# Mutating an antibody Fv against an anti-sigma B factor antagonist

The surface covered by the binder was a largely helical, nonpolar face of the anti-sigma B factor antagonist from Bacillaceae. The binder was an antibody Fv with a heavy chain (HC) and a light chain (LC), each numbered sequentially. All structures and changes in binding were computed, and none was checked by experiment.

Target sequence: MLEINSTSVADKSMTVFLSGYIDITTASILTTYVEQLDELHHKTLSLNFKDVSFIDSTGIGAILKIIFSSQDQDFEVKLEEMSTELKDILEMVGVFRILEAVQRD

Starting design: VH: QVQLVQSGAEVKKPGSSVKVSCKASGYGVTSNYINWVRQAPGQGLEWMGEIDLESGDTYYNEKFKAKATITADKSTSTAYMELSSLRSEDTAVYYCARPKYKGLYFFPYWGQGTTVTVSS VL: DIQMTQSPSSLSASVGDRVTITCRASQDILIYLNWYQQKPGKAPKLLIYYVTILQSGVPSRFSGSGSGTDFTFTISSLQPEDIATYFCQQSYELPLTFGGGTKVEIK

Predicted starting complex, target first:
């Protein structure tokens, strides 16, 4: 189960709060939610993982899809408040290295 | 847009050498790496190596290290691959390919291919 | 080197059929798998990267799934223009390696 809420923080940023599981059953809920947000052009999209308890490879794919779409739609992505376990998983897969490569300069 | 334009087809005798070129143009990519991939007739794709057009740094597939020499001319944004001591087994189409992002090895950009035919 | 085993080597299907191609890696490559289409006399064309992400301009009938060592490429409804050879490619480590290809034909 995945619950998603968002808030706009000033004109230049938006935070999307994720709660629950990001896996094969919910990954499309996340990507669809982000695709339907109001224009992100020139803004920062922060994904907040404080209440995320599980992620699998399909969920990581959803995060990567958002990261790559940020290049196409000219917005910045930040990944925030990951648990130590989640951060270790994303580091092992190379998500932070990929994010840096996409957003270089 | 990003383009990779390769030199024309070559017919060579065994024992000779050939130098294939790949000229890169366009912007909107952060990677200056050019990758070389070969395809022998009726066979799959084999990655041969890469070069950074900016620094000249190379990395070779060990299988091709004695056969191929990859070089670059930064001033013309052109990569070269020289194949030495050609044998009939070197008959193939040779492609250059370019990633969009430095360090990420998926290739949205390909040259048109250069056919090298080695025959007596 | 990481060996990529692709199956089947060829298949025939009717227009509108669902087509499925599999790719197996000799070791865990996580999500570092890409798919290419190649038509005769043409360079490969990137369709999918990181298992599931469609390259810009690629029709939604193409999709990918899997992780680790077992990966699947699907065409949900085969079209005449999809006649081609399809290759998987791992990007987990150098040297980069490709599957042997799957030739797709129309009955």
């Amino acid at each position: 189960m995945l619950e998603i809420n968002s808030t706009s923080v000033a004109d230049k940023s938006m935070t999307v709060f994720l709660s629950g599981y990001i896996d094969i059953t919910t990954a499309s809920i996340l990507t669809t939610y982000v695709e339907q947000l109001d224009e992100l052009h020139h803004k920062t999209l922060s994904l907040n993982f404080k209440d995320v308890s599980f992620i699998d490879s399909t969920g990581i794919g959803a995060i990567l899809k958002i990261i790559f779409s940020s290049q196409d739609q000219d917005f910045e992505v930040k990944l925030e408040e990951m648990s130590t376990e989640l951060k270790d998983i994303l580091e092992m897969v190379g998500v932070f290295r990929i994010l840096e490569a996409v957003q270089r300069d | 847009q990003v383009q990779l334009v390769q030199s024309g087809a070559e017919v060579k005798k065994p024992g000779s050498s050939v130098k294939v070129s790949c000229k890169a143009s366009g912007y909107g990519v952060t990677s200056n790496y050019i990758n070389w991939v070969r395809q022998a007739p009726g066979q799959g794709l084999e990655w041969m190596g890469e070069i950074d057009l900016e620094s000249g740094d190379t990395y070779y597939n060990e299988k091709f290290k004695a056969k191929a020499t990859i070089t670059a001319d930064k001033s013309t944004s052109t990569a070269y691959m020289e194949l030495s001591s050609l044998r009939s087994e070197d008959t193939a189409v040779y492609y250059c390919a370019r990633p969009k992002y430095k360090g990420l090895y998926f290739f949205p950009y390909w040259g048109q291919g250069t056919t090298v035919t080695v025959s007596s | 080197d990481i060996q990529m085993t692709q199956s089947p080597s060829s298949l025939s299907a009717s227009v509108g059929d669902r087509v499925t191609i599999t790719c197996r890696a000799s070791q865990d490559i996580l999500i570092y798998l890409n798919w290419y289409q190649q038509k005769p006399g043409k360079a490969p064309k990137l369709l999918i990267y990181y298992v599931t992400i469609l390259q810009s301009g690629v029709p939604s009938r193409f999709s990918g799934s899997g992780s680790g060592t077992d990966f699947t490429f699907t065409i949900s409804s085969l079209q005449p223009e999809d006649i081609a050879t399809y290759f998987c490619q791992q990007s987990y480590e150098l040297p980069l390696t490709f599957g042997g290809g799957t030739k797709v034909e129309i009955k």

At the outset, HC Y101, L104 and F106 and LC Y49, Y50 and I53 surrounded target F68. Their contacts extended to target L64, K65, Q71, I98, A101 and V102, while LC I31 and Y32 met target V93. Each trial was built on, and compared with, the parent sequence, meaning the best design up to that point.

## 1. LC Y50->I

LC Y50, in CDR-L2, lay against target L64, F68 and I98. With its mutation to isoleucine, predicted binding deteriorated, and the parent sequence was kept.

Isoleucine still touched target F68 and I98 but missed L64. LC L30 and Y32 gained contacts with target V93 and G94, respectively, while the hydrogen bonds from HC G103 to target R97 and from LC Y32 to the V93 backbone were lost. An aromatic ring probably spanned this patch better than a short, branched side chain.

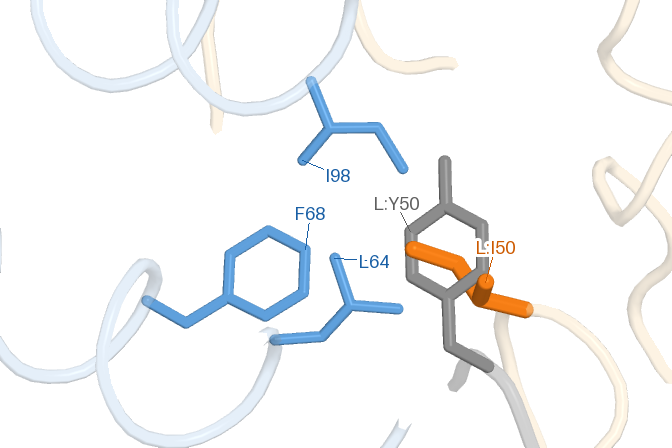
LC Y50->I beside target L64, F68 and I98, with the old side chain in gray, the new one in orange and target residues in blue. Each close-up shows one of several predicted models, with close polar atoms joined by dashes; a bond that most other predictions lack is treated as absent in the text.

## 2. LC I31->L

LC I31, in CDR-L1, rested against target V93. Changing it to leucine increased the predicted affinity, and the variant became the parent sequence.

The leucine contacted target I60 instead. It has the same volume as isoleucine but branches farther from the backbone, which plausibly carried its bulk toward this nonpolar helical residue.

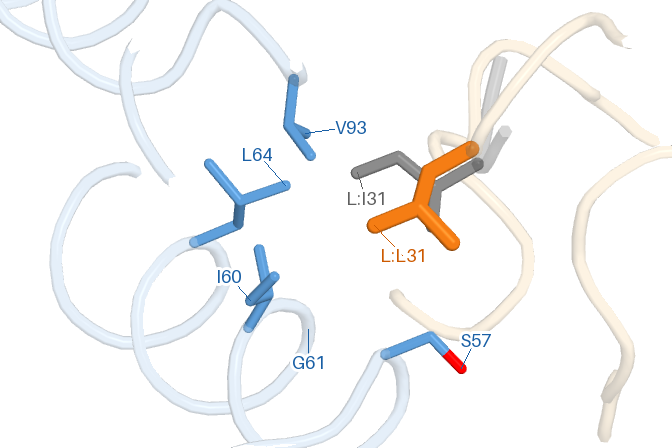
LC I31->L among target S57, I60, G61, L64 and V93.

## 3. HC T30->K and P108->D

Neither HC T30, in CDR-H1, nor HC P108, in CDR-H3, had a persistent contact with the target. Predicted binding with the two mutations worsened sharply, and both were discarded.

HC K30 formed hydrogen bonds to target Q71 and the backbone of V102 and R104, while HC D108 stayed out of the interface. These added bonds did not explain the loss. Replacing a rigid proline with a charged residue may have disturbed CDR-H3, but neither mutation was tested alone.

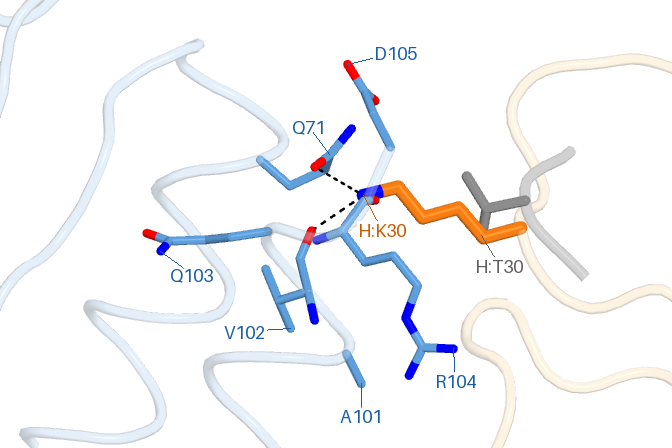
HC T30->K near target Q71 and residues A101 to D105.

## 4. HC Y101->L, L104->E and F106->W with LC L31->V

HC Y101, L104 and F106 all touched target F68, with Y101 also reaching Q71 and V102, and L104 reaching I98 and A101. LC L31 met target I60. With all four replaced, predicted affinity was greatly diminished, and the parent sequence stood.

The variant could not be placed reliably on the target. A glutamate at HC 104 would be costly to bury among nonpolar residues, although no single cause could be identified from this trial.

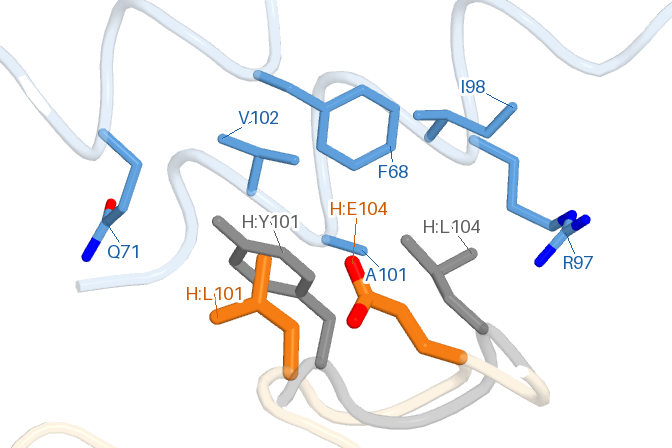
HC Y101->L and L104->E, laid onto the earlier design's pose, with target F68, Q71, R97, I98, A101 and V102.

## 5. HC D52->N and Y105->G

HC D52, in CDR-H2, and HC Y105, in CDR-H3, both lacked a lasting contact with the target. The predicted outcome of mutating them was a large loss of affinity, so neither mutation was retained.

No dependable binding mode emerged, and direct contacts offered no explanation. Glycine between HC L104 and F106 may have loosened the loop that presented them, though the loss of charge at HC 52 could also have mattered.

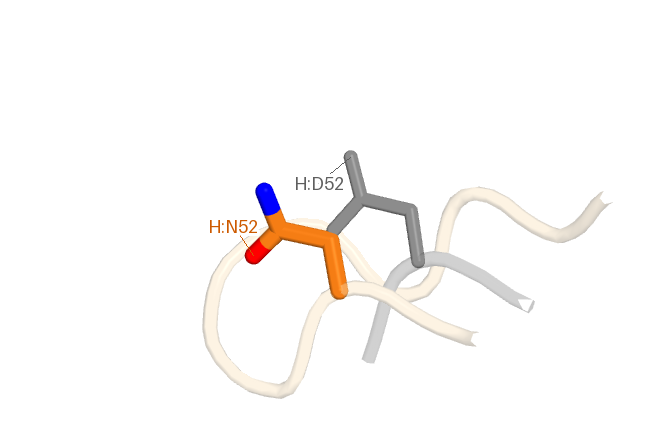
HC D52->N, with no target residue near enough to be drawn.

## 6. LC L31->V

The valine mutation was next made alone at LC L31, which contacted target I60. Computed binding deteriorated markedly, and leucine remained.

Valine only grazed target S57 and V93 and no longer engaged I60. Like the original isoleucine, it branches close to the backbone, and it is smaller still. The position therefore seemed to need reach as well as hydrophobicity.

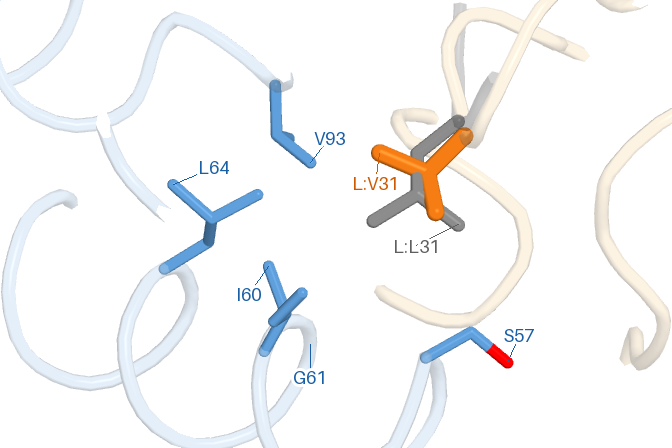
LC L31->V among target S57, I60, G61, L64 and V93.

## 7. HC F106->W

HC F106 sat against target F68. Made alone, the change to tryptophan greatly decreased the predicted affinity and was rejected.

The position of the binder became uncertain, so no new contacts could be assigned. The larger indole ring probably did not fit the crowded space around target F68. This mutation and LC L31->V were thus each sufficient for a large predicted loss, leaving the effects of the other mutations in trial 4 unresolved.

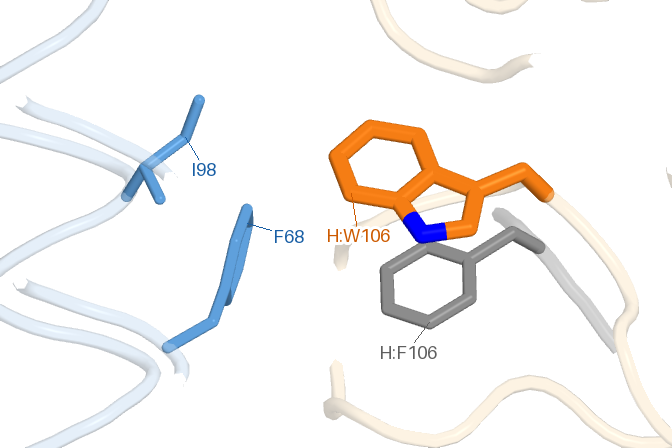
HC F106->W beside target F68 and I98.

## 8. HC T30->E and L104->I

HC T30 had no regular partner on the target, whereas HC L104 bridged target F68, I98 and A101. Binding with the pair of mutations was predicted to worsen greatly, and the parent sequence was unchanged.

HC E30 lay against target Q71 and hydrogen-bonded to it, and HC Y101 also gained a hydrogen bond to Q71. HC I104 kept target I98 and A101 but lost F68. That lost packing may have outweighed the polar gains, although the two mutations were not separated.

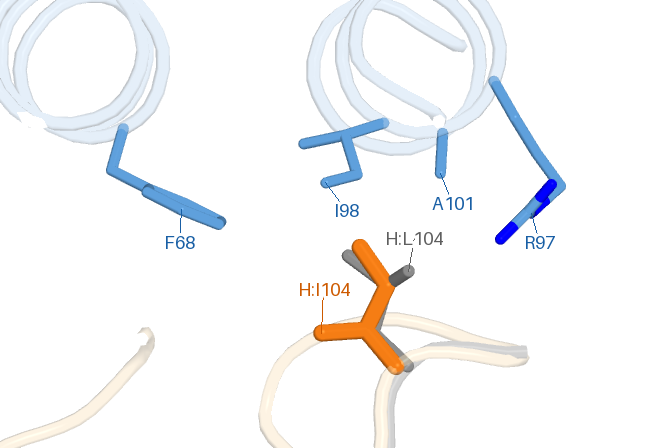
HC L104->I with target F68, R97, I98 and A101.

## 9. LC L30->I

LC L30, in CDR-L1, only brushed target M92 and V93. With isoleucine there, predicted affinity improved, and the mutation was carried forward.

The isoleucine settled against target V93. Bulk near the backbone apparently suited this close neighbour, the reverse of the preference at LC 31.

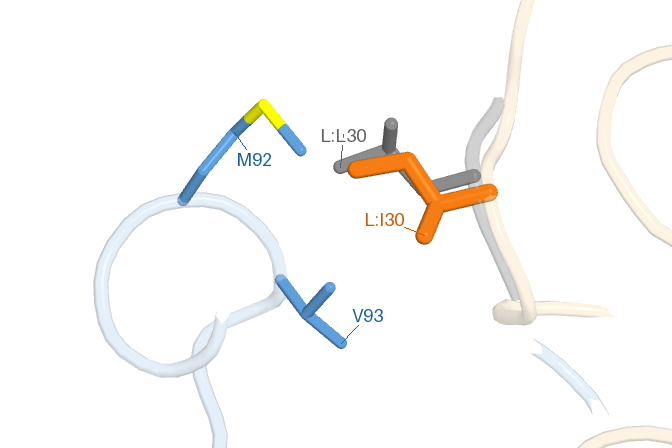
LC L30->I beside target M92 and V93.

## 10. HC N32->R and K100->R

HC N32, in CDR-H1, made no sustained contact. In the parent sequence, HC K100 formed a hydrogen bond to target Q71 and a salt bridge with D72. The predicted outcome of the two mutations was a gain of affinity, and both entered the parent sequence.

HC R100 kept the salt bridge but not the hydrogen bond, HC R32 found no stable partner, and LC Y32 lost its packing against target V93. The contacts therefore did not account for the gain. Arginine's broad guanidinium group may have paired better with target D72, but neither mutation could be credited individually.

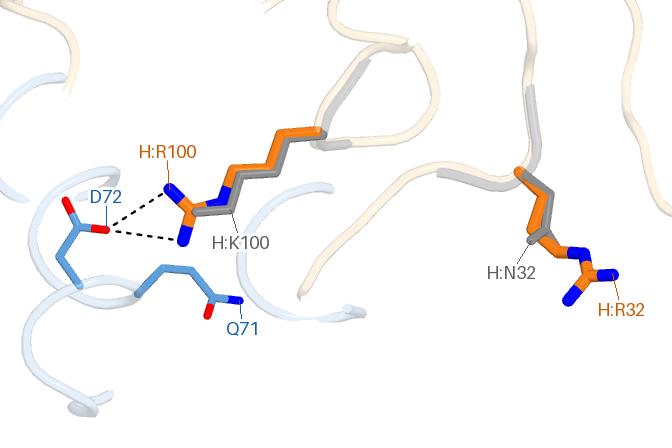
HC K100->R and N32->R with target Q71 and D72.

## 11. HC V29->L and R100->T with LC I30->L and Y49->T

HC V29 touched target Q71, HC R100 paired with D72, LC I30 met V93, and the framework residue LC Y49 lay against F68. With these four mutations, modelled binding deteriorated severely, and none was kept.

The complex had no trustworthy arrangement. The variant removed the charge facing target D72, withdrew a ring from F68 and reversed the mutation of trial 9, any of which may have contributed.

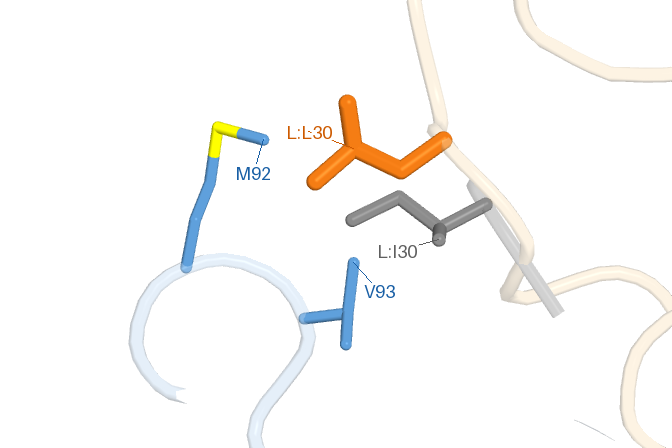
LC I30->L beside target M92 and V93.

## 12. HC T30->E and G103->L with LC L31->I and Y49->E

HC T30 had no consistent contact, while the backbone of HC G103 hydrogen-bonded to target R97. LC L31 and Y49 touched target I60 and F68, respectively. The combined mutations substantially decreased the predicted affinity and were dropped.

A binding mode could not be established. Leucine may have hindered a loop conformation open to glycine, glutamate was a poor chemical match for target F68, and isoleucine at LC 31 had already compared unfavorably with leucine. Their separate shares were unknown.

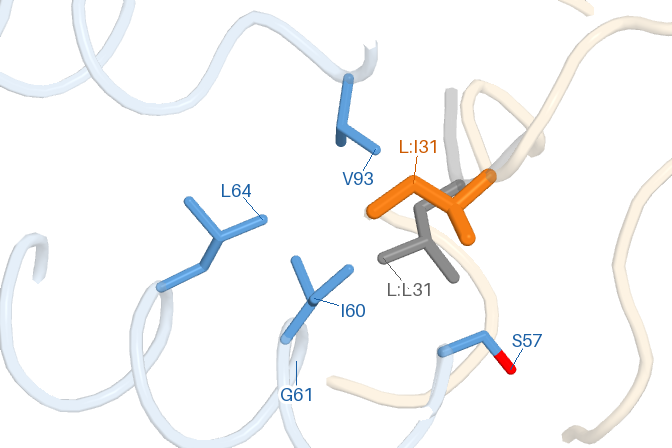
LC L31->I among target S57, I60, G61, L64 and V93.

## 13. LC L31->M and Y32->L

LC L31 contacted target I60, and LC Y32 hydrogen-bonded to target R97 and the backbone of V93. Predicted binding with the two mutations worsened greatly, so the parent sequence was retained.

The modelled placement was again unreliable. Leucine could not reproduce the hydrogen bonds of the tyrosine hydroxyl, and flexible methionine may have fitted less snugly against target I60, but the trial did not distinguish these possibilities.

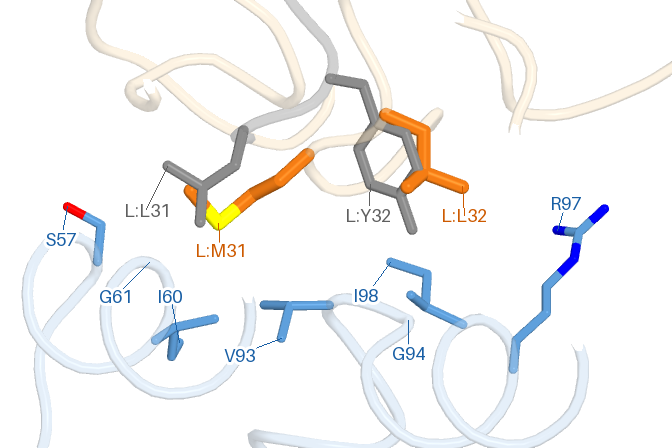
LC Y32->L and L31->M with target S57, I60, G61, V93, G94, R97 and I98.

## 14. HC L104->T and LC Y49->A

HC L104 lay against target F68, I98 and A101, and LC Y49 also touched F68. After both mutations, predicted affinity was much diminished, and the variant was set aside.

HC T104 retained only target F68, and LC A49 fell out of contact. HC Y101 lost target V102, and LC S67 lost a hydrogen bond to target S57. HC T30 gained packing and a hydrogen bond with target Q71, and HC Y101 bonded to D72. As in trial 8, new polar contacts apparently failed to compensate for poorer nonpolar packing.

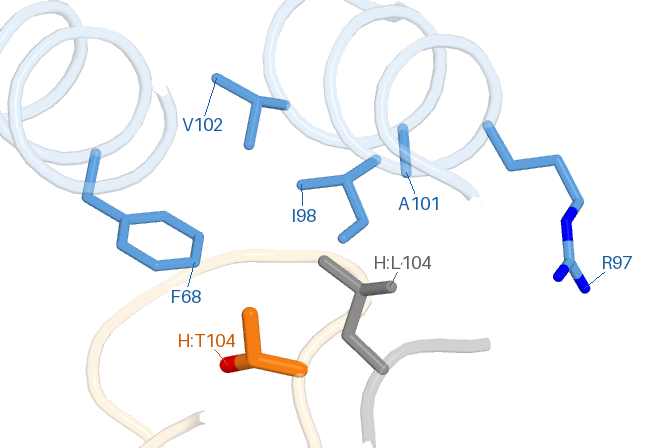
HC L104->T with target F68, R97, I98, A101 and V102.

## 15. HC L53->P with LC Y50->F, E93->S and L94->K

Of these residues, only LC Y50 consistently touched the target, at L64, F68 and I98. HC L53 lay in CDR-H2, and LC E93 and L94 in CDR-L3. The predicted outcome was a gain of affinity, and all four mutations were adopted.

LC F50 preserved the tyrosine's contacts, suggesting that the ring mattered more than the hydroxyl. The other new residues stayed clear of the target, while HC R32 gained a salt bridge with target D105. That bridge may have helped, but the gain could not be traced to one mutation.

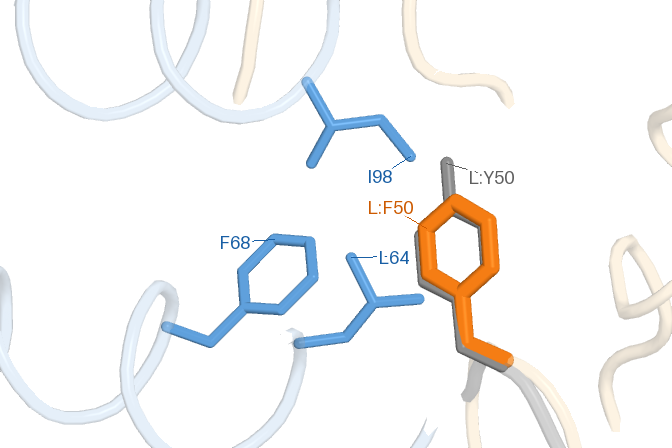
LC Y50->F beside target L64, F68 and I98.

## The final design and the preferences of the target

The variant from trial 15 was the best overall, with a confidently modelled interface and far better predicted binding than the starting design. It carried HC N32->R, L53->P and K100->R, and LC L30->I, I31->L, Y50->F, E93->S and L94->K.

Final design: VH: QVQLVQSGAEVKKPGSSVKVSCKASGYGVTSRYINWVRQAPGQGLEWMGEIDPESGDTYYNEKFKAKATITADKSTSTAYMELSSLRSEDTAVYYCARPRYKGLYFFPYWGQGTTVTVSS VL: DIQMTQSPSSLSASVGDRVTITCRASQDIILYLNWYQQKPGKAPKLLIYFVTILQSGVPSRFSGSGSGTDFTFTISSLQPEDIATYFCQQSYSKPLTFGGGTKVEIK

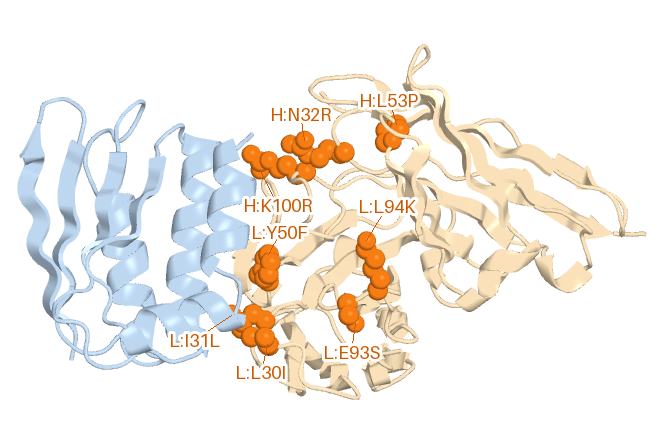
The whole final complex, with the target in pale blue, the binder in pale orange and side chains that differ from the start as orange spheres.

The predictions favored a closely fitted nonpolar enclosure of target F68, formed by HC Y101, L104 and F106 and LC Y49, F50 and I53. Single mutations supported an aromatic ring at LC 50, phenylalanine over tryptophan at HC 106, leucine at LC 31 to reach target I60, and isoleucine at LC 30 against V93. Around this core, the best design offered arginines at HC 100 and 32 to target D72 and D105. It also made hydrogen bonds from LC Y32 to target V93 and R97, and from LC S67 to target S57.

The predictions disfavored valine at LC 31, isoleucine at LC 50 and extra bulk at HC 106. On weaker evidence from combined mutations, they also argued against replacing HC L104, LC Y32 or LC Y49, or altering the CDR-H3 residues G103, Y105 and P108, which may have shaped the loop. Added hydrogen bonds to target Q71 did not rescue any variant that gained them.